The target is a bacterial Fido domain-containing protein.

Target sequence: MKTIHTLTVPDMMWVNAQVCGGQQPWDYATLEEAVFNQYAHGGNHDLAGQAARFLIGFGKLRPFKMGNEATAFVGLVAFLAMNGKGLHLEDADAAAWVENLMAEQAHDGAKAKIEVILEEHGQHGHYGVPDVQGILREALATYPKAVSELKAKGHVAAIA

Starting binder sequence: MNIEALKQYIFWAALWSDTEKYLRKVEKKPLDDPEVQARIRFIKGNLEVIKNKLEELKKEIFA

Predicted structure:
């Protein structure tokens, strides 16, 4: 059985700092829950379902003051890439796609939208261990317009 | 002394404190629950990353 690789809380804090140009305030318990939504119950993995839960959960929980949508999208891309998958999704279309997906609010609808554009992607790593930092940097480099648009239009959380 | 490394160390130490506090909360739940077990493993993974970062920063402060 293949191990599913997941992002850590520090990984997501790093992403938020990159997309916002500086570390945004966060609520730790909310952030831990949002990142933990990558967890698969049992031994059978449903990668698209895990990704959907992560993205929707991040949008609902809003653990950071700002940049939650952009942060969650970069995390989504990285999570999939660490597990050998990518999205057939151009930078120009990605922000609208994320907004539409997050508007779903329902797990099955979000999962379906991910599955439709899911594709094989070569893993980046060393001896079966993903290069998480490299993957995160590649995600940022691939989607600069999407990140900028999601950050600019993102909802400001009420934690501050 | 490297002031930027010190600022980062203080930040990461606060993160360690928050993470450890959260771990103590989760450890009060039924430990035979597989989801509680998974959450503890996850939090301990976060603590390991933070620990390594703190060790790195400690070397940089006075290098």
């Amino acid at each position: 059985m293949k191990t599913i690789h997941t992002l850590t809380v520090p990984d997501m804090m790093w992403v938020n700092a990159q997309v916002c140009g500086g570390q945004q305030p966060w609520d730790y318990a909310t952030l831990e829950e949002a990142v933990f939504n990558q967890y698969a119950h049992g031994g059978n993995h449903d990668l698209a379902g895990q990704a959907a839960r992560f993205l929707i959960g991040f949008g609902k929980l809003r653990p950071f003051k700002m940049g939650n949508e952009a942060t969650a999208f970069v995390g989504l891309v990285a999570f999939l890439a660490m597990n050998g998958k990518g999205l057939h999704l151009e930078d120009a279309d990605a922000a609208a796609w994320v907004e539409n997906l997050m508007a779903e609010q329902a797990h099955d609808g979000a999962k379906a939208k991910i599955e439709v554009i899911l594709e094989e992607h070569g893993q980046h790593g060393h001896y079966g261990v993903p290069d998480v930092q490299g993957i995160l940097r590649e995600a940022l480099a691939t989607y600069p317009k999407a990140v900028s648009e999601l950050k600019a239009k993102g909802h400001v959380a009420a934690i501050a | 002394m490297n002031i930027e490394a010190l600022k980062q160390y203080i930040f990461w130490a606060a993160l360690w404190s928050d993470t450890e506090k959260y771990l103590r909360k989760v450890e009060k739940k039924p430990l035979d629950d597989p989801e509680v077990q998974a959450r503890i493993r996850f939090i301990k993974g976060n603590l390991e990353v933070i620990k390594n970062k703190l060790e790195e920063l400690k070397k940089e402060i006075f290098a």

All structures and binding effects described here came from computation, not from experiment.

The variant T19A/N46E scored level with the starting design, which remained the current lead. On the binder's first helix, Ala19 gave up threonine's hydrogen bond to target Tyr28. On the second, Glu46 kept asparagine's hydrogen bond to the target's Val9 backbone but brought negative charge near target Glu32. The substitutions may have been individually harmless or may have offset each other.

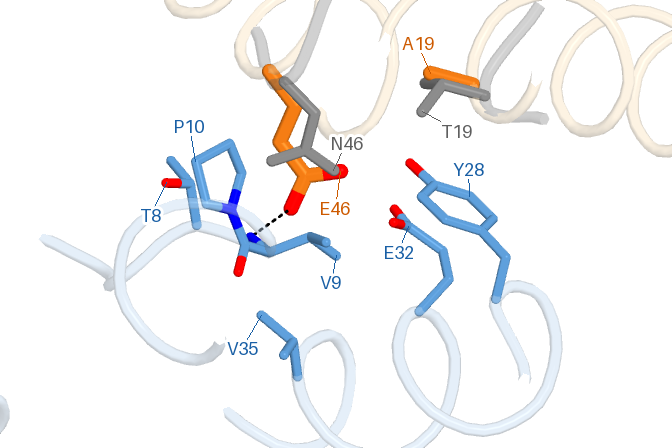
T19A and N46E near target Val9, Tyr28 and Glu32, with old side chains gray, new ones orange and target residues blue. Each close-up shows one of several predicted models, with close polar atoms joined by dashes; a bond that most other predictions lack is treated as absent in the text.

A38I weakened predicted binding. Like alanine, the isoleucine lay against target Phe36 and Tyr39, so the contacts offer no clear explanation. A side chain branched at its beta carbon may sit awkwardly at this point in the second helix.

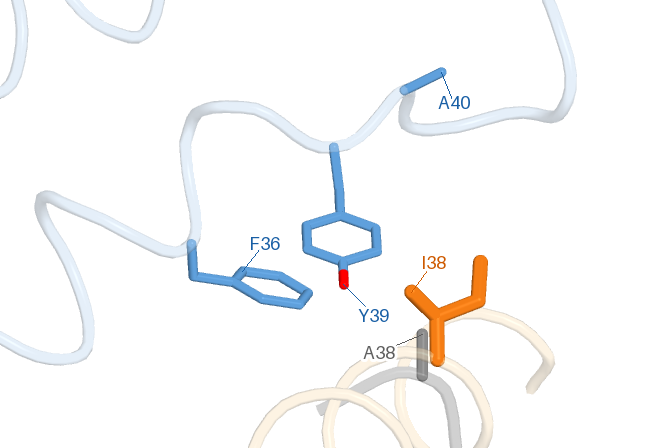
A38I beside target Phe36 and Tyr39.

With D18A/A38L, predicted binding was essentially unchanged, and neither substitution was kept. Ala18 touched target Tyr28 as aspartate had, and Leu38 met the same aromatic pair as alanine. Since leucine is as large as isoleucine, shape seemed to matter more than bulk at position 38.

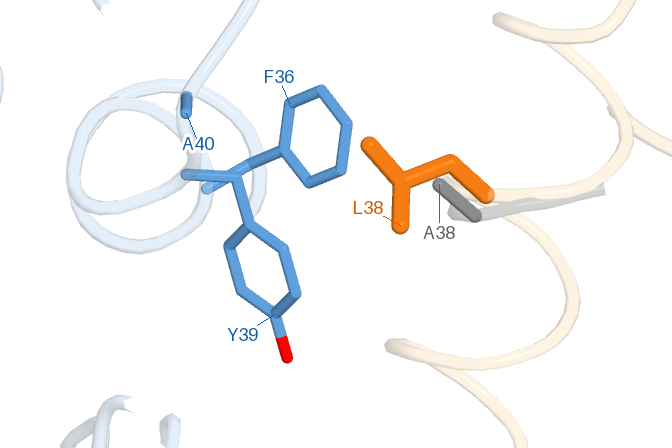
A38L beside target Phe36 and Tyr39.

Y22R/P34E scored above the starting design and became the current lead. Near the end of the first helix, Arg22 replaced tyrosine's hydrogen bond to target Glu32 with a salt bridge while still lying against target Tyr28. Binder residue 34 only grazed the target before and after, although removing a proline could have altered the second helix. Either substitution might have supplied the gain.

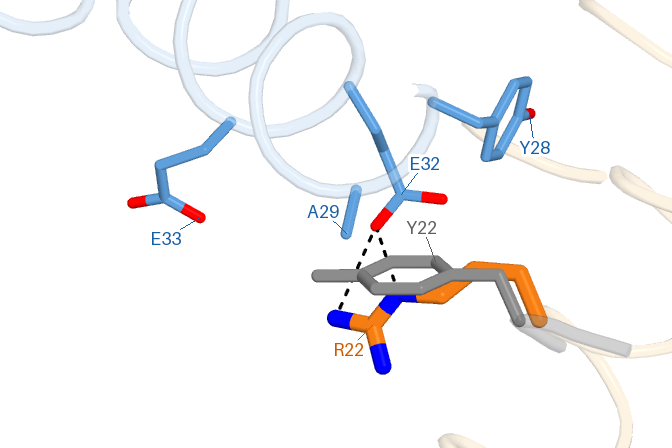
Y22R among target Tyr28, Ala29, Glu32 and Glu33.

Predicted binding was far weaker for R22M/R39E/I43V. Both binder arginines had formed salt bridges with target Glu32, and Ile43 had rested against it. Without them the binder adopted a different pose, with Met22 along target Gln23 to Pro25 and Glu39 paired with target Lys65. Placing an acid where arginine had faced an acidic surface probably contributed.

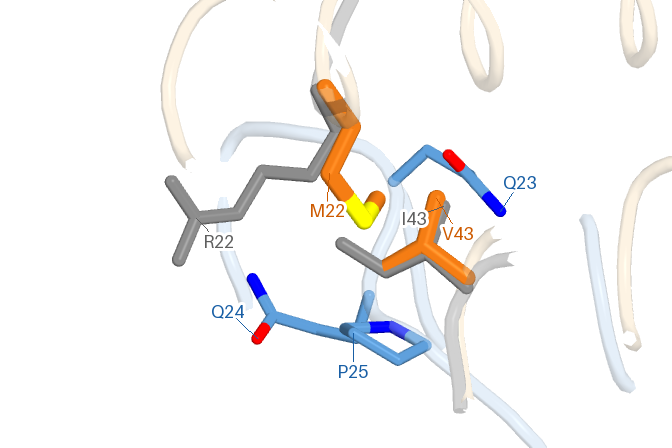
R22M and I43V near target Gln23, Gln24 and Pro25, with the old binder laid onto the new pose.

R24E/K25E/N46D strengthened predicted binding and took over as the current lead. Binder positions 24 and 25 had no lasting target contact with either charge. Asp46 retained the hydrogen bond to the backbone of target Val9, which lies at the start of a helix, where exposed amide groups often favor a carboxylate. Binder Phe42 also left Val9 and picked up target Thr6 and Gln38.

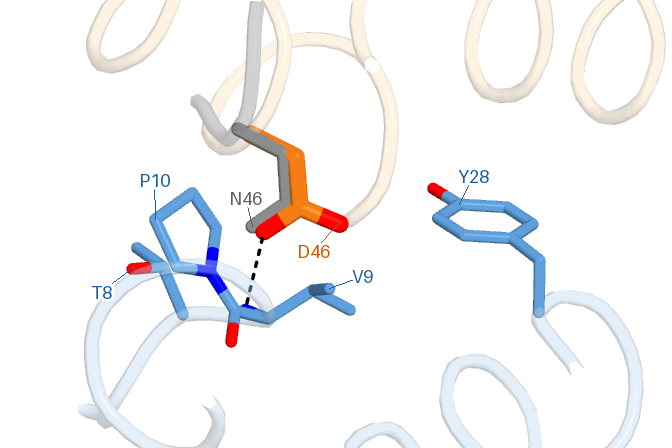
N46D beside target Thr8, Val9 and Pro10.

W12M/I43R/D46I scored far below the current lead. Met12 lost tryptophan's contact with target Pro10, and the nonpolar Ile46 could not hydrogen-bond to the Val9 backbone. Arg43 did form a salt bridge with target Glu32, but binder Arg39 lost its own, so that pairing merely changed hands.

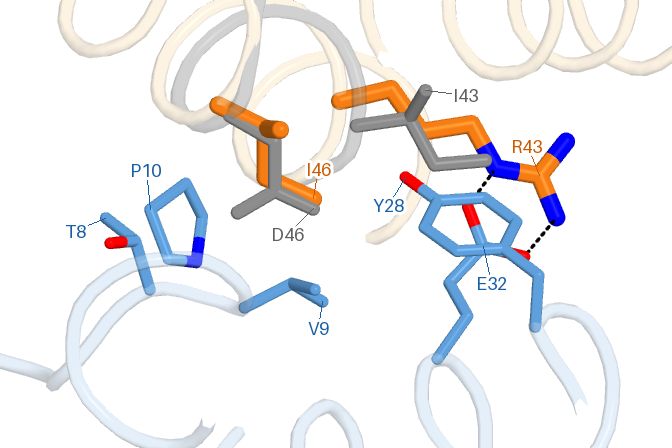
D46I and I43R near target Val9, Pro10 and Glu32.

For R39Y/I43Y/D46W, predicted binding was much weaker, and the binder could not be placed reliably. Large aromatics had replaced a salt bridge and a nonpolar contact at target Glu32, along with the backbone hydrogen bond at Val9. Crowding and lost polar pairing were both plausible causes.

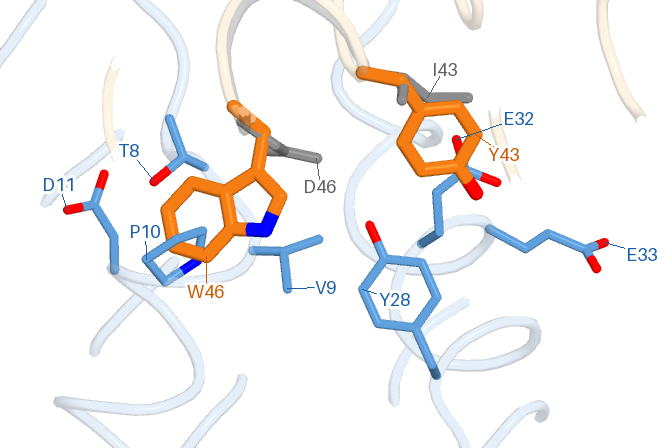
D46W and I43Y near target Val9, Pro10 and Glu32, with the variant laid onto the earlier pose.

R22E/R39Y/F42M fell far below the current lead, with no dependable binding geometry. It removed both arginines serving target Glu32, put a like charge in place of one, and took away the ring that had lain against target Phe36 and Tyr39. Their separate costs could not be distinguished.

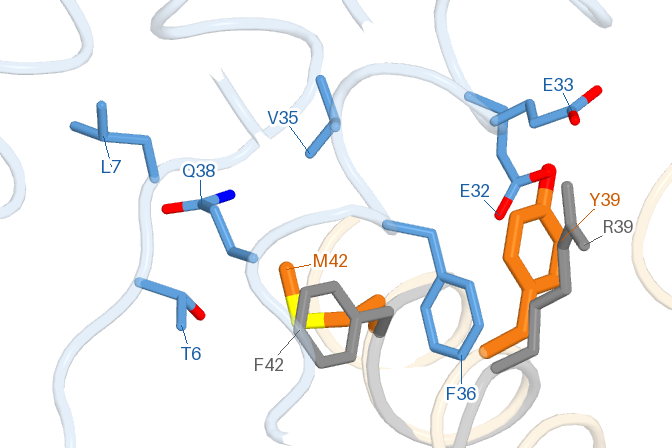
R39Y and F42M near target Glu32, Glu33 and Phe36, with the variant laid onto the earlier pose.

R22F/K58E made little difference to predicted binding and was not retained. Phe22 covered target Tyr28, Ala29 and Glu32 as arginine had, but without a salt bridge, while binder position 58 stayed away from the target. With Arg39 still present, broad packing at position 22 could apparently stand in for charge.

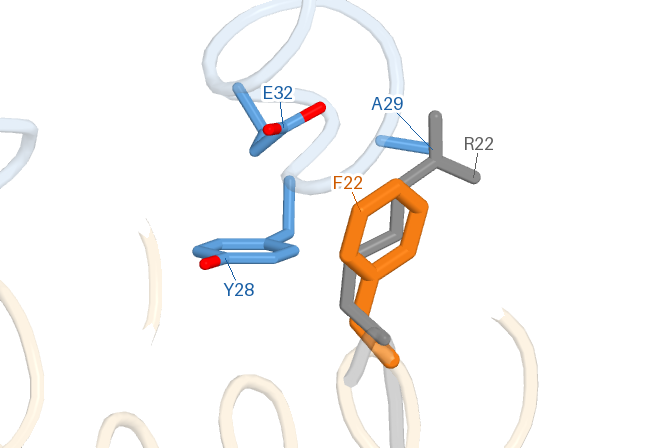
R22F against target Tyr28, Ala29 and Glu32.

T19E/R22V/A38V scored below the current lead. Glu19 preserved the hydrogen bond to target Tyr28 but approached the like-charged Glu32, just as Val22 gave up the salt bridge there. Val38 kept alanine's contacts while reintroducing beta branching. Each was a possible liability.

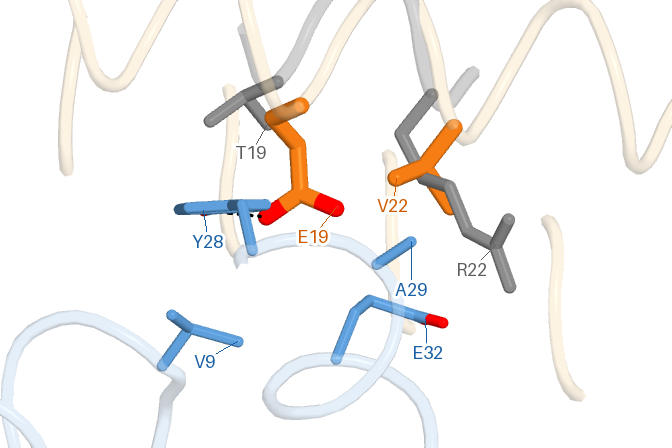
R22V and T19E near target Tyr28, Ala29 and Glu32.

Predicted binding became far weaker with L15F/E34R. Leu15 had lain against target Met13 and Tyr28, and phenylalanine also reached Val9 and Pro10, while residue 34 remained marginal. Elsewhere, binder Arg22 lost target Ala29 and binder Thr19 lost its hydrogen bond. The ring may have wedged the first helix out of place, though the contacts hardly explain so large a drop.

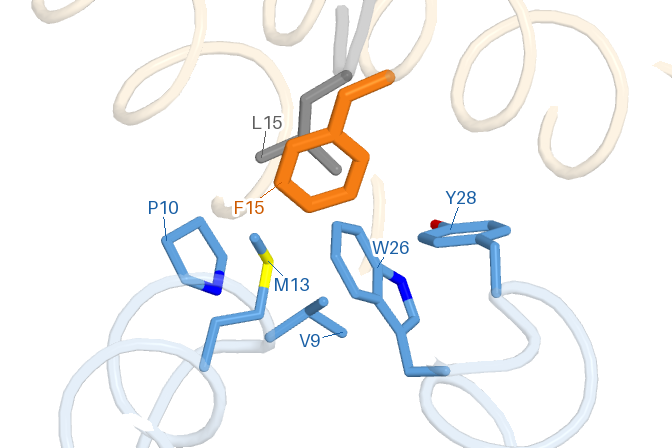
L15F among target Val9, Pro10, Met13 and Tyr28.

The reversion D46N weakened predicted binding. Asparagine made the same backbone hydrogen bond to target Val9, but binder Phe42 moved back toward Val9 and away from target Thr6 and Gln38. This isolated a benefit of Asp46, plausibly because a charged acceptor suits the start of the target helix better than a neutral one.

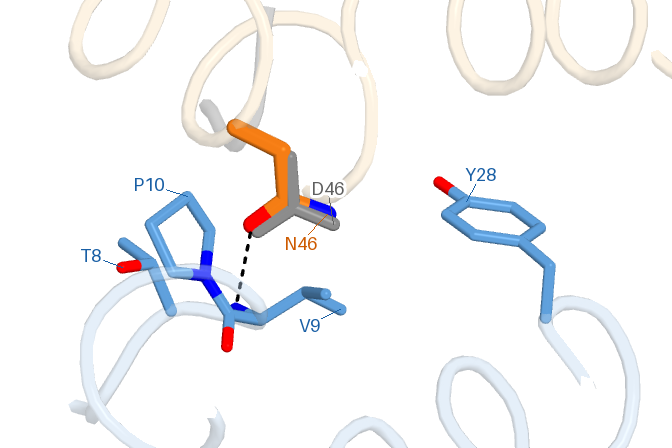
D46N beside target Thr8, Val9 and Pro10.

F42K scored below the current lead. In the middle of the second helix, phenylalanine had spanned target Thr6, Phe36, Gln38 and Tyr39. Lysine hydrogen-bonded to Thr6 and still touched Phe36, but lost the others. A slender, charged chain seemed a poor replacement for a ring on this partly aromatic surface.

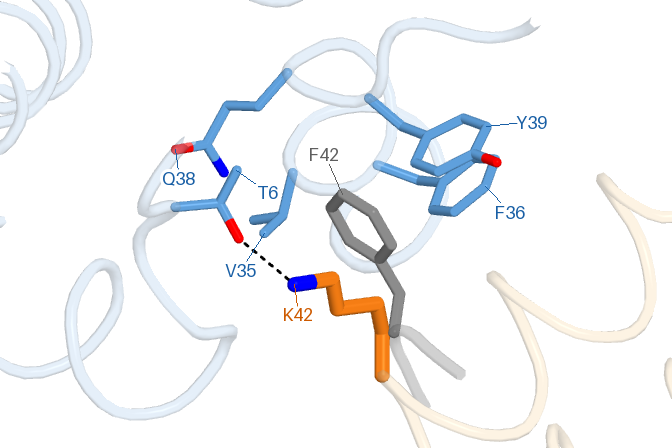
F42K near target Thr6, Phe36, Gln38 and Tyr39.

R22P/A38L/F42S gave weaker predicted binding. Pro22 kept only the contact with target Tyr28 and may have distorted the first helix, while Ser42 reached only target Tyr39. Leu38, tolerated earlier, still met the target's Phe36 and Tyr39, which made the other two substitutions likelier causes.

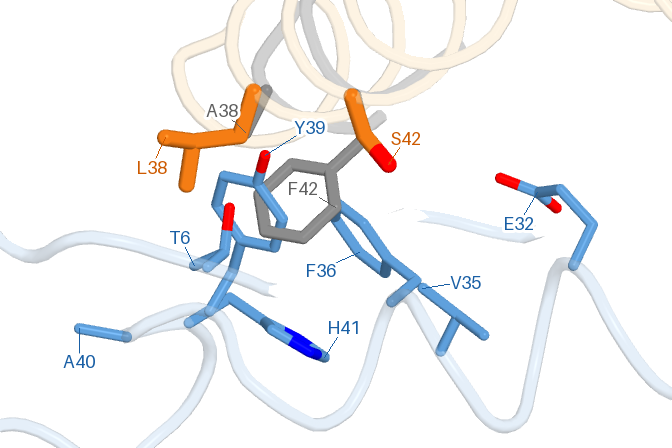
F42S and A38L near target Thr6, Phe36 and Tyr39.

Predicted binding was weaker for F11M/W12T/L15M, all on the first helix. Met11 lost phenylalanine's contacts with target Met13 and Trp26, Thr12 no longer reached Pro10, and Met15 traded Tyr28 for Pro10. Both binder arginines gained salt bridges to target Glu33, which apparently did not repay the lost nonpolar packing.

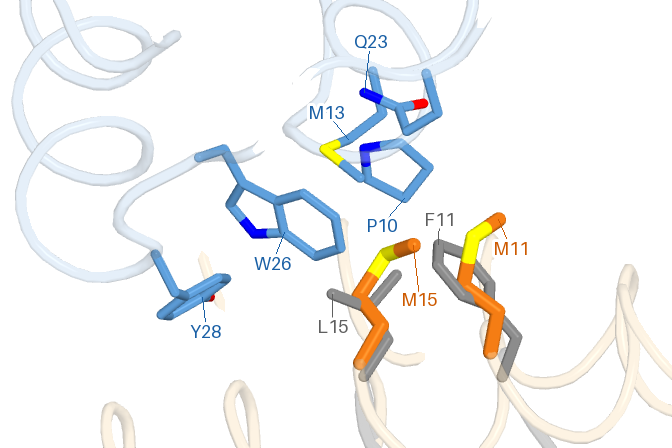
L15M and F11M near target Pro10, Met13, Trp26 and Tyr28.

T19G scored above the current lead and replaced it. Glycine gave up threonine's hydrogen bond and only brushed target Tyr28, while binder Leu15 gained a contact with target Trp26. Although glycine usually destabilizes helices, removing the side chain may have let the first helix settle more comfortably. Alanine had shown no such gain, but had been tested only alongside N46E.

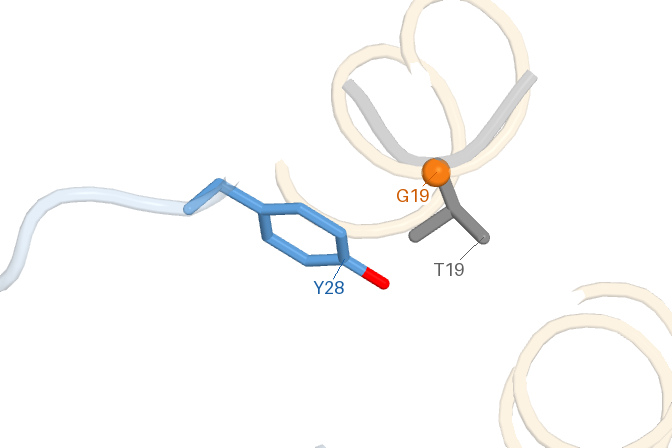
T19G beside target Tyr28.

The best design overall carried T19G/Y22R/R24E/K25E/P34E/N46D. Its predicted binding was far stronger than that of the starting design, and its interface was modelled with confidence.

Final binder sequence: MNIEALKQYIFWAALWSDGEKRLEEVEKKPLDDEEVQARIRFIKGDLEVIKNKLEELKKEIFA

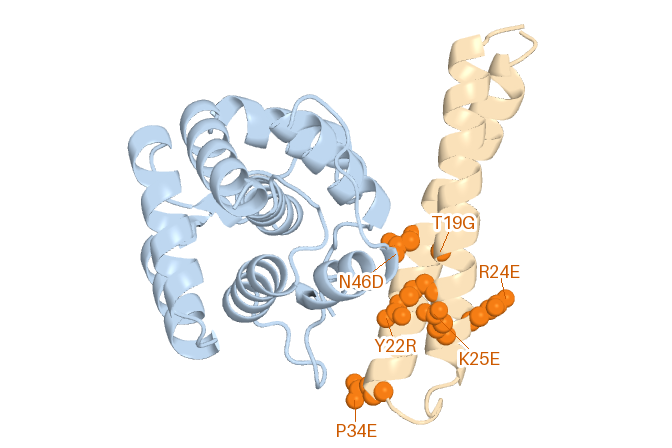
The final complex, with the target pale blue, the binder pale orange and side chains that differ from the start as orange spheres.

The predictions favored a binder that covered two largely nonpolar patches and met the target's polar groups between them. On the first helix, Phe11, Trp12 and Leu15 together covered the target's Pro10, Met13, Trp26 and Tyr28, with glycine preferred to threonine at position 19. On the second, Phe42 and a small Ala38 lay against target Phe36 and Tyr39, while Val49 and Ile50 also touched Pro10. Target Glu32 was served by binder Arg39 and Arg22, although an aromatic ring was tolerated at 22. At the backbone of target Val9, binder position 46 did better with aspartate than with asparagine.

The clearest things to avoid were isoleucine at binder position 38 and lysine in place of Phe42. On evidence from combined substitutions, the predictions also disfavored removing both arginines, placing acids at 22 or 39, putting bulky nonpolar residues at 46, enlarging Leu15 and stripping the aromatic rings from positions 11 and 12.